Mutations in a nanobody modelled against a Haloarcula halobacterial output domain

The starting design is a nanobody modelled with its CDR2 loop along a strand of the target, a halobacterial output domain-containing protein from Haloarcula, and its CDR3 loop against a neighbouring helix. All structures and effects on binding described here come from computational prediction, not from experiment.

Target: MSGTEDGGEVVDSVTEPYESITEVLVRAVSTASDCDPIDLPPLAETVDADVLEALFPAPDSDLTVSFEFAGMDIVLQSPATVYVQRVSLPE

Starting design: QVQLQESGGGLVQAGDSLRLSCAASGRTSSINIMGWFRQAPGKEREFVAASGSVRYYPDSVKGRFTISRNNAKNTVYLQMNSLKPEDTAVYYCVASEDRNPRLFLENPESGYWGQGTQVTVSS

Co-folded model of the target and the binder:
């Protein structure tokens, strides 16, 4: 289900009807960075949550959304999976 | 009141790269999402890429295609790498005044459309 290794890689999914893609995203980033959610930068400064919620869950689509947040590479993939990986250093 | 002009299509070999451009003119300040759809002969129209507040792609082109946007020129680009024969299609630029990315996917006919540019990838 989820995996963690050196370098902060995590995989998580929306599994409950009351979960949102943004909640799972924040949880996955918190796990990958080993930080409490309150220590993360505000998600709203990076992406509009309404946009993400409009695209996900996407059970009938094969969509991928990518962006950087909190020093991590984020990939959201249909139906509602979040991949988090630490951004590679420049060079 | 928005006109879209695609360019950059052509005939290439499998494994090659190609860059499509789409320039918007007219009332471009109302555009929120720009992107690409494609249609091969005998197949349904297929979403390829979109750029709005996020960039998004289907799995079929992830990692190979990249959309980018020059807001000053109201132009989007589609960089297509590692092209395969199954990428052969007419590529249409599409623009939407609505910021809702799902509406762009599910009801693209409500947007503005270019006339399309042919991309042919030979094996």
């Amino acid at each position: 289900m989820s995996g963690t290794e050196d370098g902060g890689e995590v995989v998580d999914s929306v599994t409950e009807p009351y979960e949102s893609i943004t909640e799972v995203l924040v949880r996955a980033v918190s796990t990958a960075s080993d930080c409490d959610p309150i220590d993360l930068p505000p998600l709203a400064e990076t992406v509009d949550a309404d946009v993400l919620e409009a695209l996900f869950p996407a059970p009938d689509s094969d969509l991928t959304v990518s962006f950087e947040f909190a020093g991590m590479d984020i990939v959201l993939q249909s139906p509602a999976t979040v991949y988090v990986q630490r951004v590679s250093l420049p060079e | 009141q928005v006109q879209l002009q695609e360019s950059g299509g052509g005939l290439v070999q499998a494994g090659d790269s190609l860059r499509l451009s789409c320039a918007a003119s007219g009332r471009t300040s109302s555009i929120n999402i720009m992107g690409w759809f494609r249609q091969a002969p005998g197949k349904e129209r297929e979403f390829v890429a979109a750029s709005g507040s996020v960039r998004y792609y289907p799995d079929s082109v992830k990692g190979r295609f990249t959309i980018s946007r020059n807001n000053a020129k109201n132009t989007v680009y589609l960089q297509m790498n590692s092209l395969k024969p199954e990428d052969t299609a007419v590529y249409y630029c599409v623009a939407s005044e609505d910021r809702n990315p799902r509406l762009f996917l599910e009801n693209p006919e409500s947007g503005y459309w270019g006339q399309g540019t042919q991309v042919t990838v030979s094996s």

Residues are numbered sequentially along each chain, without an antibody numbering scheme. In CDR2, Tyr57 and Asp59 form backbone hydrogen bonds with target Thr64 and Asp62, while Val54 and Tyr56 rest on target Val47, Leu55 and Val65. In CDR3, Arg99 makes a salt bridge with target Asp48, and Pro101 and Arg102 meet the helix carrying target Val51, Ala54 and Leu55. Each trial is compared with the parent sequence, the best design up to that point.

Trial 1. Arg102Glu is predicted to be deleterious. In the parent sequence, this CDR3 arginine hydrogen-bonds to the backbone of target Ala54 and Leu55; the variant cannot be placed reliably. Glutamate cannot donate hydrogen bonds from its side chain and probably suits this acidic target poorly.

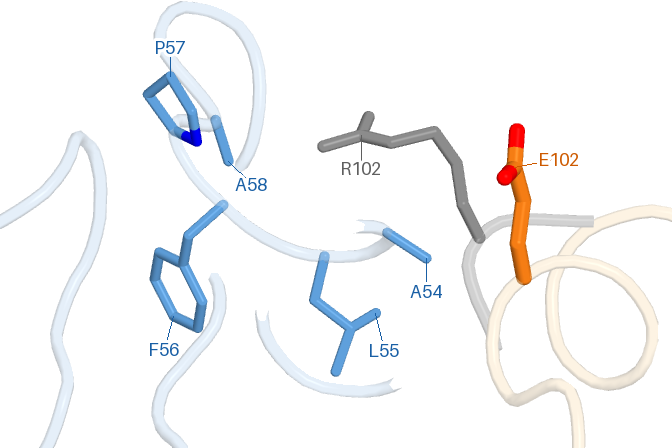
Arg102Glu near target Ala54, Leu55 and Phe56, with the old side chain gray, the new one orange and target residues blue. In every panel, a dashed line is a polar contact in that particular model; the text follows the consensus of the predictions, so the two can differ.

Trial 2. The CDR2 pair Tyr57Met/Asp59Gln is predicted to be beneficial. Both positions keep their backbone pairing with the target. Binder Asp59 lies close to the like charge of target Asp62, whereas Gln59 is uncharged, adds a backbone-mediated bond to Asp62 and trades a hydrogen bond with target Gln77 for one with Thr64. Relief of repulsion is plausible, but this trial does not separate the mutations. Both enter the parent sequence.

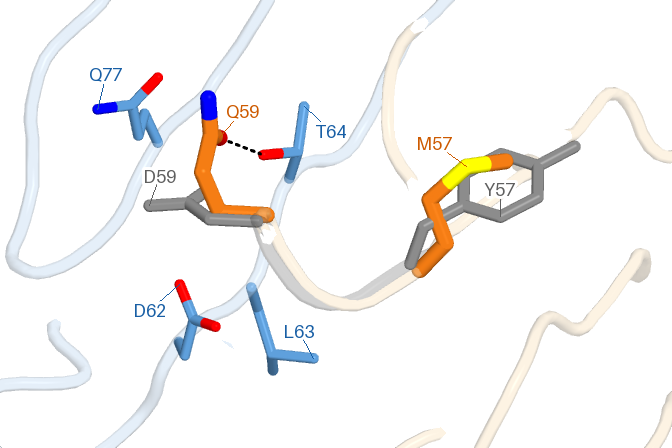
Tyr57Met/Asp59Gln beside target Asp62, Leu63, Thr64 and Gln77.

Trial 3. For Arg55Ile/Tyr56His/Pro101Lys, the prediction is strongly deleterious, and no dependable binding mode emerges. In the parent sequence, Arg55 pairs with the backbone of target Ser66, while Tyr56 and Pro101 together cover target Val51, Ala54, Leu55 and Val65. Polar histidine and charged lysine may suit that nonpolar surface badly, although no single mutation can be blamed.

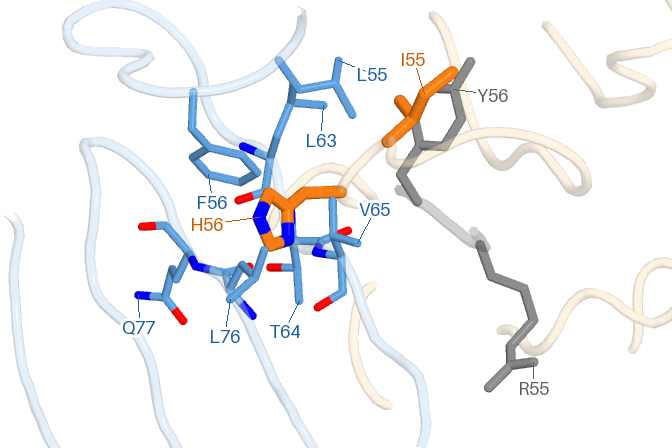
Arg55Ile and Tyr56His, overlaid on the parent pose, near target Leu55, Leu63 and Val65.

Trial 4. A beneficial effect is predicted for Val54Tyr in CDR2. Valine touches target Val47, Val65 and Phe67; tyrosine also reaches Asp48, Val51 and Leu52 and hydrogen-bonds to the Asp48 backbone. Fuller coverage of this largely hydrophobic patch probably outweighs losses elsewhere, including binder Phe47's contact with target Leu63 and Gln59's bond to target Thr64. Tyr54 is carried forward.

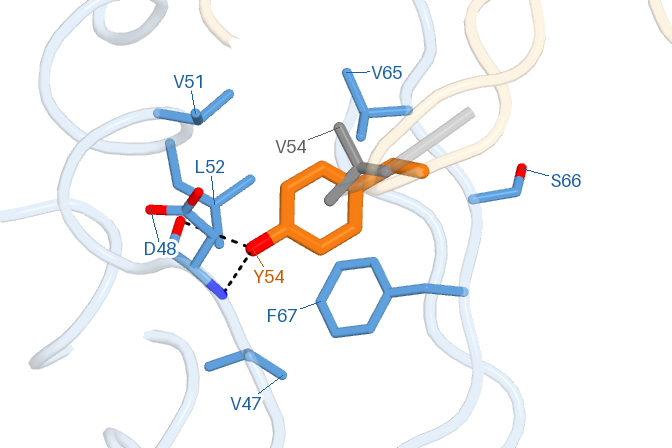
Val54Tyr among target Val47, Asp48, Val51, Leu52, Val65 and Phe67.

Trial 5. Tyr54Glu is predicted to be strongly deleterious. The ring's broad packing gives way to a complex whose arrangement is uncertain. A carboxylate is probably costly to bury among the target's nonpolar side chains, especially near its Asp48.

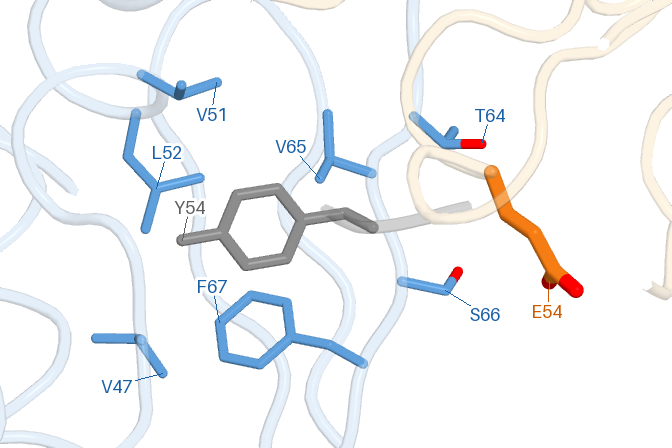
Tyr54Glu, overlaid on the parent pose, near target Val47, Leu52, Val65 and Phe67.

Trial 6. On the current parent sequence, Arg102Glu is predicted to be strongly deleterious. The arginine here bonds to the backbone of target Ala54, and with glutamate the nanobody again finds no reliable position. As in trial 1, a lost donor and a reversed charge are likely causes.

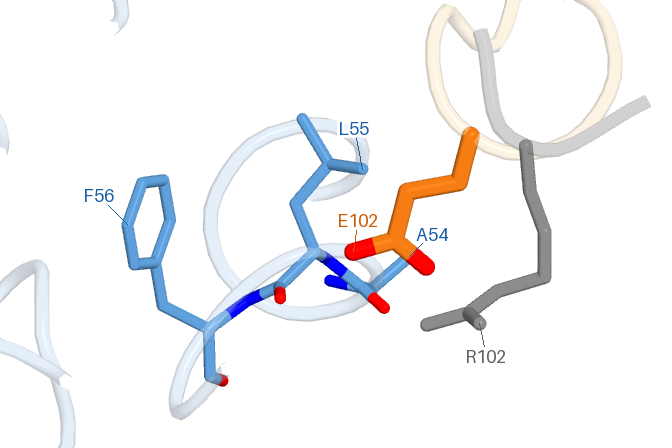
Arg102Glu, overlaid on the parent pose, beside target Ala54, Leu55 and Phe56.

Trial 7. The triple mutation Tyr54Gly/Pro58Ala/Gln59Asp has a strongly deleterious predicted effect, with no trustworthy pose. It removes the ring from the hydrophobic patch, replaces a proline that only grazes target Asp62 and Leu63, and returns an acid to Asp62's side. Lost packing, a looser loop and repulsion could each contribute.

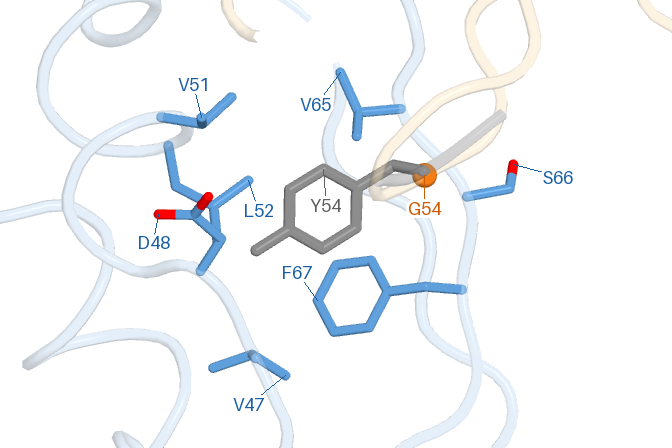
Tyr54Gly, overlaid on the parent pose, near target Val47, Val51, Leu52 and Phe67.

Trial 8. Ser53Arg, in CDR2, is predicted to be neutral. Serine only brushes target Asp48, while arginine hydrogen-bonds to the backbone of target Thr46. However, binder Tyr54 loses its packing against target Val47 and Asp48, so gain and loss may cancel. The parent sequence keeps Ser53.

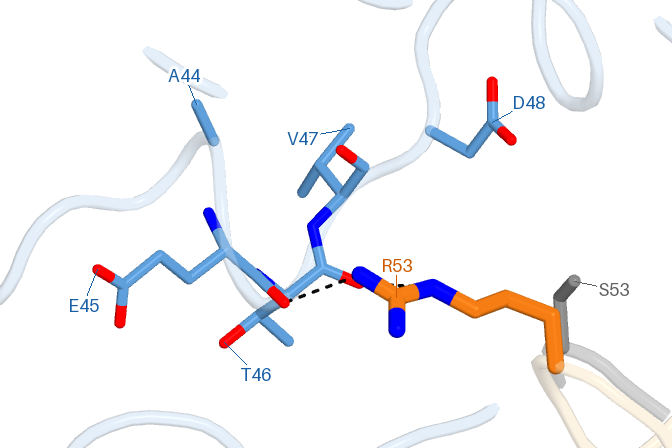
Ser53Arg beside the target segment from Ala44 to Asp48.

Trial 9. The prediction for Tyr54Asp is strongly deleterious. Like glutamate, aspartate leaves the complex without a credible arrangement. Two acids of different length now give the same result, suggesting that the patch around target Val65 and Phe67 disfavours negative charge.

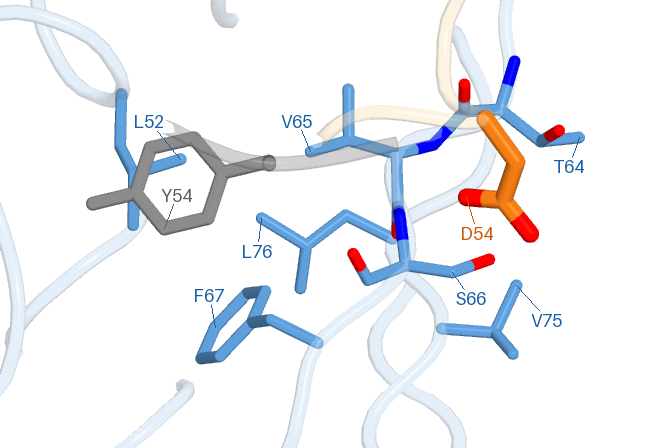
Tyr54Asp, overlaid on the parent pose, near target Leu52, Val65 and Phe67.

Trial 10. Gln59Asp alone is predicted to be strongly deleterious. Glutamine pairs with the backbone of target Asp62 and lies against Asp62 and Gln77; the aspartate variant cannot be docked with confidence. Repulsion from Asp62 is a reasonable inference, though the starting design holds its pose with Asp59, so the cost seems to depend on surrounding residues.

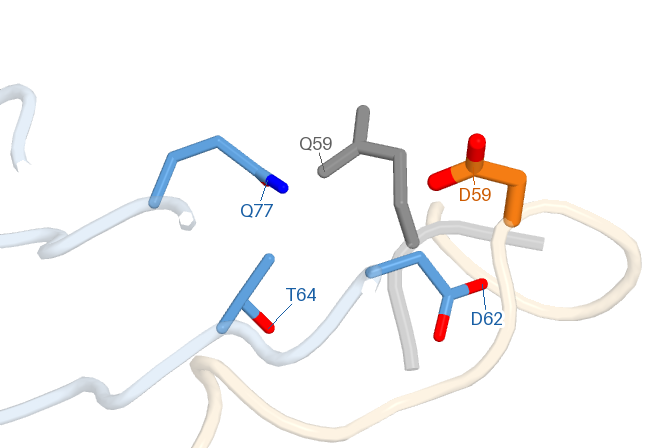
Gln59Asp, overlaid on the parent pose, near target Asp62, Thr64 and Gln77.

Trial 11. Together, Arg55Lys/Pro58Asn are predicted to be deleterious. Lys55 keeps the backbone pairing with target Ser66 but loses arginine's packing against it. Asn58 still brushes target Asp62 but no longer Leu63. Reduced packing or the loss of proline's rigidity may be responsible.

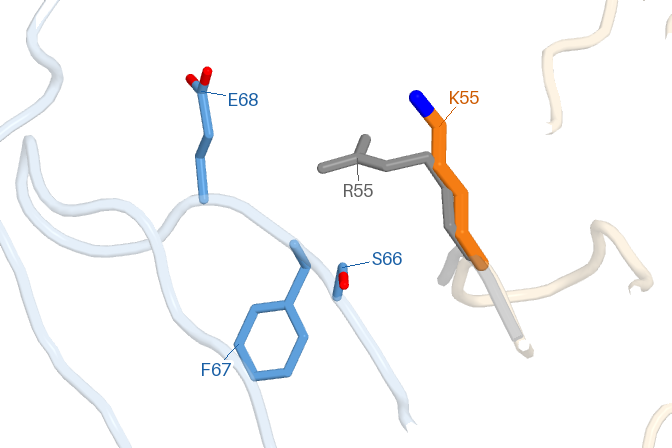
Arg55Lys beside target Ser66, Phe67 and Glu68.

Trial 12. A strongly deleterious effect is predicted for Arg55His. The backbone bond to target Ser66 survives, while the packing against it disappears. That small change hardly explains so large an effect; losing a long, positive side chain near target Glu68 may also matter.

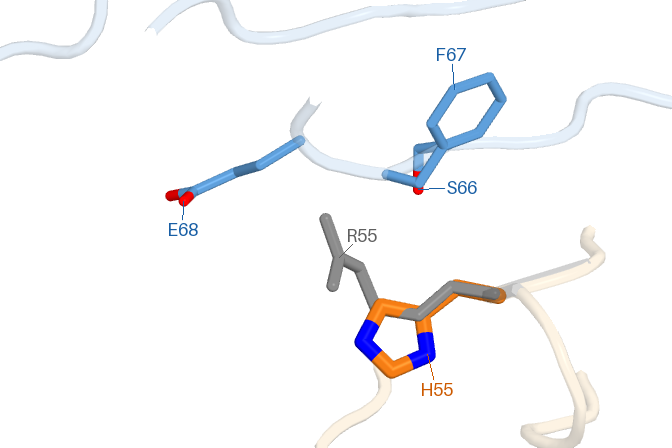
Arg55His beside target Ser66, Phe67 and Glu68.

Trial 13. Arg55Lys/Tyr56Phe is deleterious in the prediction. Lys55 again gives up packing on target Ser66, and Phe56 keeps target Val65 but exchanges Leu55 for Leu63. Binder Met57 loses one bond to target Thr64, while Gln59 gains one there and Arg102 engages target Leu55. These mixed changes do not clearly explain the result.

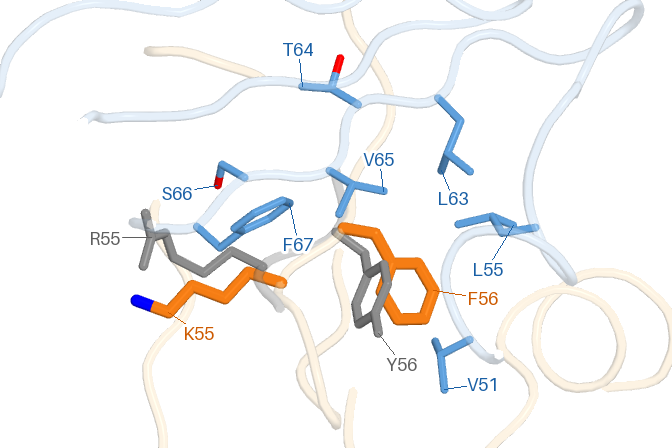
Arg55Lys/Tyr56Phe near target Leu55, Leu63, Val65 and Ser66.

Trial 14. The combination Arg55Lys/Arg99Thr is predicted to be deleterious. Besides the lost packing on target Ser66, CDR3 forfeits its salt bridge with target Asp48, and Thr99 merely grazes target Val51. A new bond from binder Arg102 to the target's Leu55 backbone apparently does not compensate, though neither mutation is tested alone.

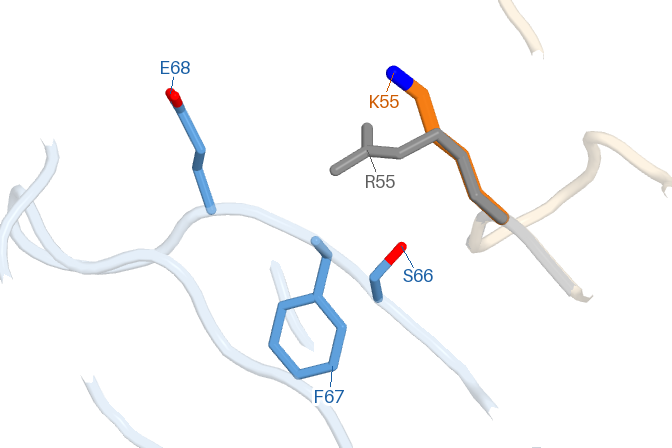
Arg55Lys next to target Ser66, Phe67 and Glu68.

Trial 15. Tyr54Ala/Arg55Lys/Pro101Ala is predicted to be beneficial. Binder Ala54 retains only the contact with target Phe67, Lys55 only its backbone pairing with target Ser66, and Ala101 a light touch on target Val51. Binder Arg99 loses its salt bridge, and Arg102 swaps its hydrogen bond for packing on target Ala54 and Leu55. This sparser interface does not account for the gain, and no one mutation can be credited. All three join the parent sequence.

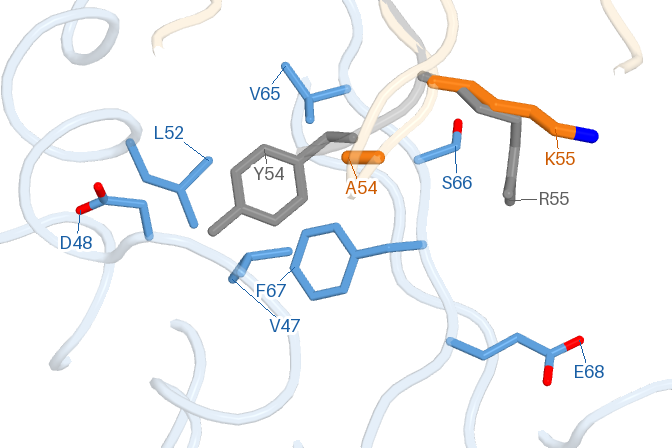
Tyr54Ala/Arg55Lys near target Val47, Val65, Ser66 and Phe67.

Trial 16. The reversion Met57Tyr is predicted to be deleterious. Either residue pairs with the backbone of target Thr64, and the variant even gains contacts elsewhere, including a hydrogen bond from binder Lys62 to target Gln77. Methionine is favoured here for reasons the contacts do not reveal.

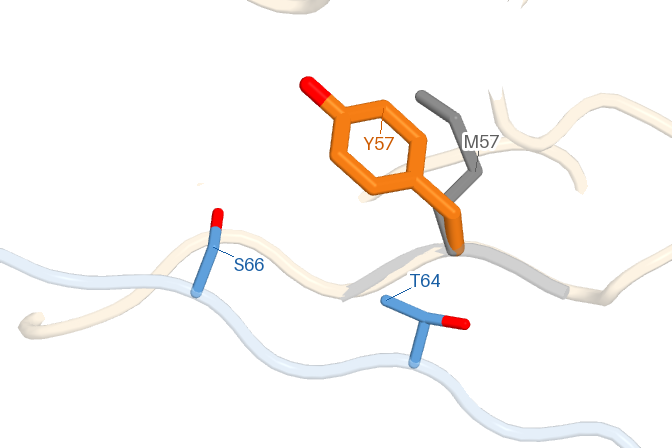
Met57Tyr beside target Thr64 and Ser66.

Trial 17. For Pro58Glu, the predicted effect is deleterious. Proline makes only glancing contact with target Asp62 and Leu63, whereas glutamate presses against Asp62 and brings two negative charges together. Repulsion is the likely cost, perhaps compounded by a more flexible CDR2.

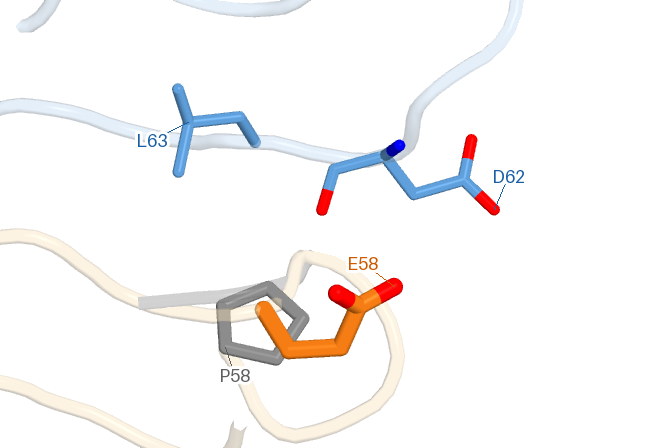
Pro58Glu beside target Asp62 and Leu63.

Trial 18. Ser53Arg, applied to the current parent sequence, is predicted to be beneficial. Serine scarcely reaches the target, but arginine hydrogen-bonds to the backbone of target Ala44, Glu45 and Thr46, lies against Val47 and forms a salt bridge with Asp48. The contrast with trial 8 suggests that alanine at binder position 54 leaves room that tyrosine does not, although positions 55 and 101 also differ. Arg53 is retained.

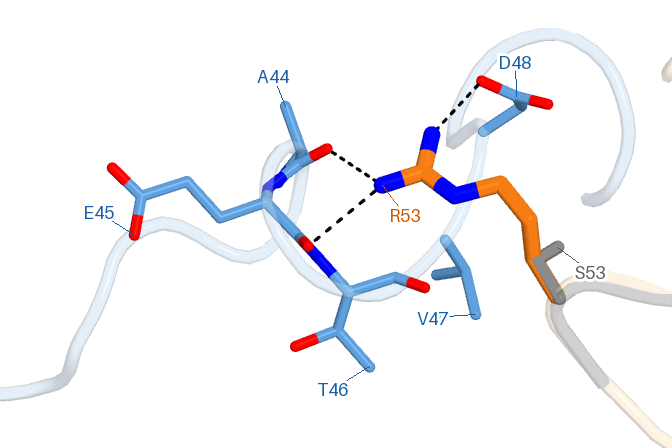
Ser53Arg near target Ala44, Glu45, Thr46, Val47 and Asp48.

The best design overall is that of trial 18, carrying Ser53Arg/Val54Ala/Arg55Lys/Tyr57Met/Asp59Gln/Pro101Ala. It is predicted to be a large improvement on the start, with a confidently modelled interface in which binder Arg99 again forms its salt bridge with target Asp48.

Final design: QVQLQESGGGLVQAGDSLRLSCAASGRTSSINIMGWFRQAPGKEREFVAASGRAKYMPQSVKGRFTISRNNAKNTVYLQMNSLKPEDTAVYYCVASEDRNARLFLENPESGYWGQGTQVTVSS

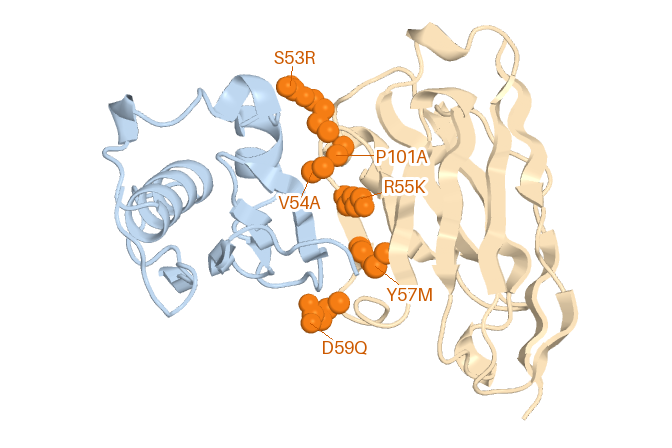
The final complex, with the target pale blue, the binder pale orange and side chains that differ from the start as orange spheres.

The predictions favour a binder whose CDR2 positions 55, 57 and 59 pair backbone to backbone with target Ser66, Thr64 and Asp62. Their side chains matter too: methionine is preferred to tyrosine at 57, uncharged glutamine to aspartate at 59, and arginine to histidine at 55, where lysine is accepted in one combination. The target's hydrophobic surface calls for tyrosine or, in the final context, alanine at binder position 54, supported by Tyr56 on target Leu55 and Val65 and Leu105 on target Leu63. Arginines at binder positions 53 and 99 complement target Asp48, the former apparently needing room beside it, while Arg102 meets the helix at target Ala54 and Leu55. The clearest thing to avoid is negative charge, since an acidic side chain at binder position 54, 58, 59 or 102 is predicted to be deleterious every time it is introduced.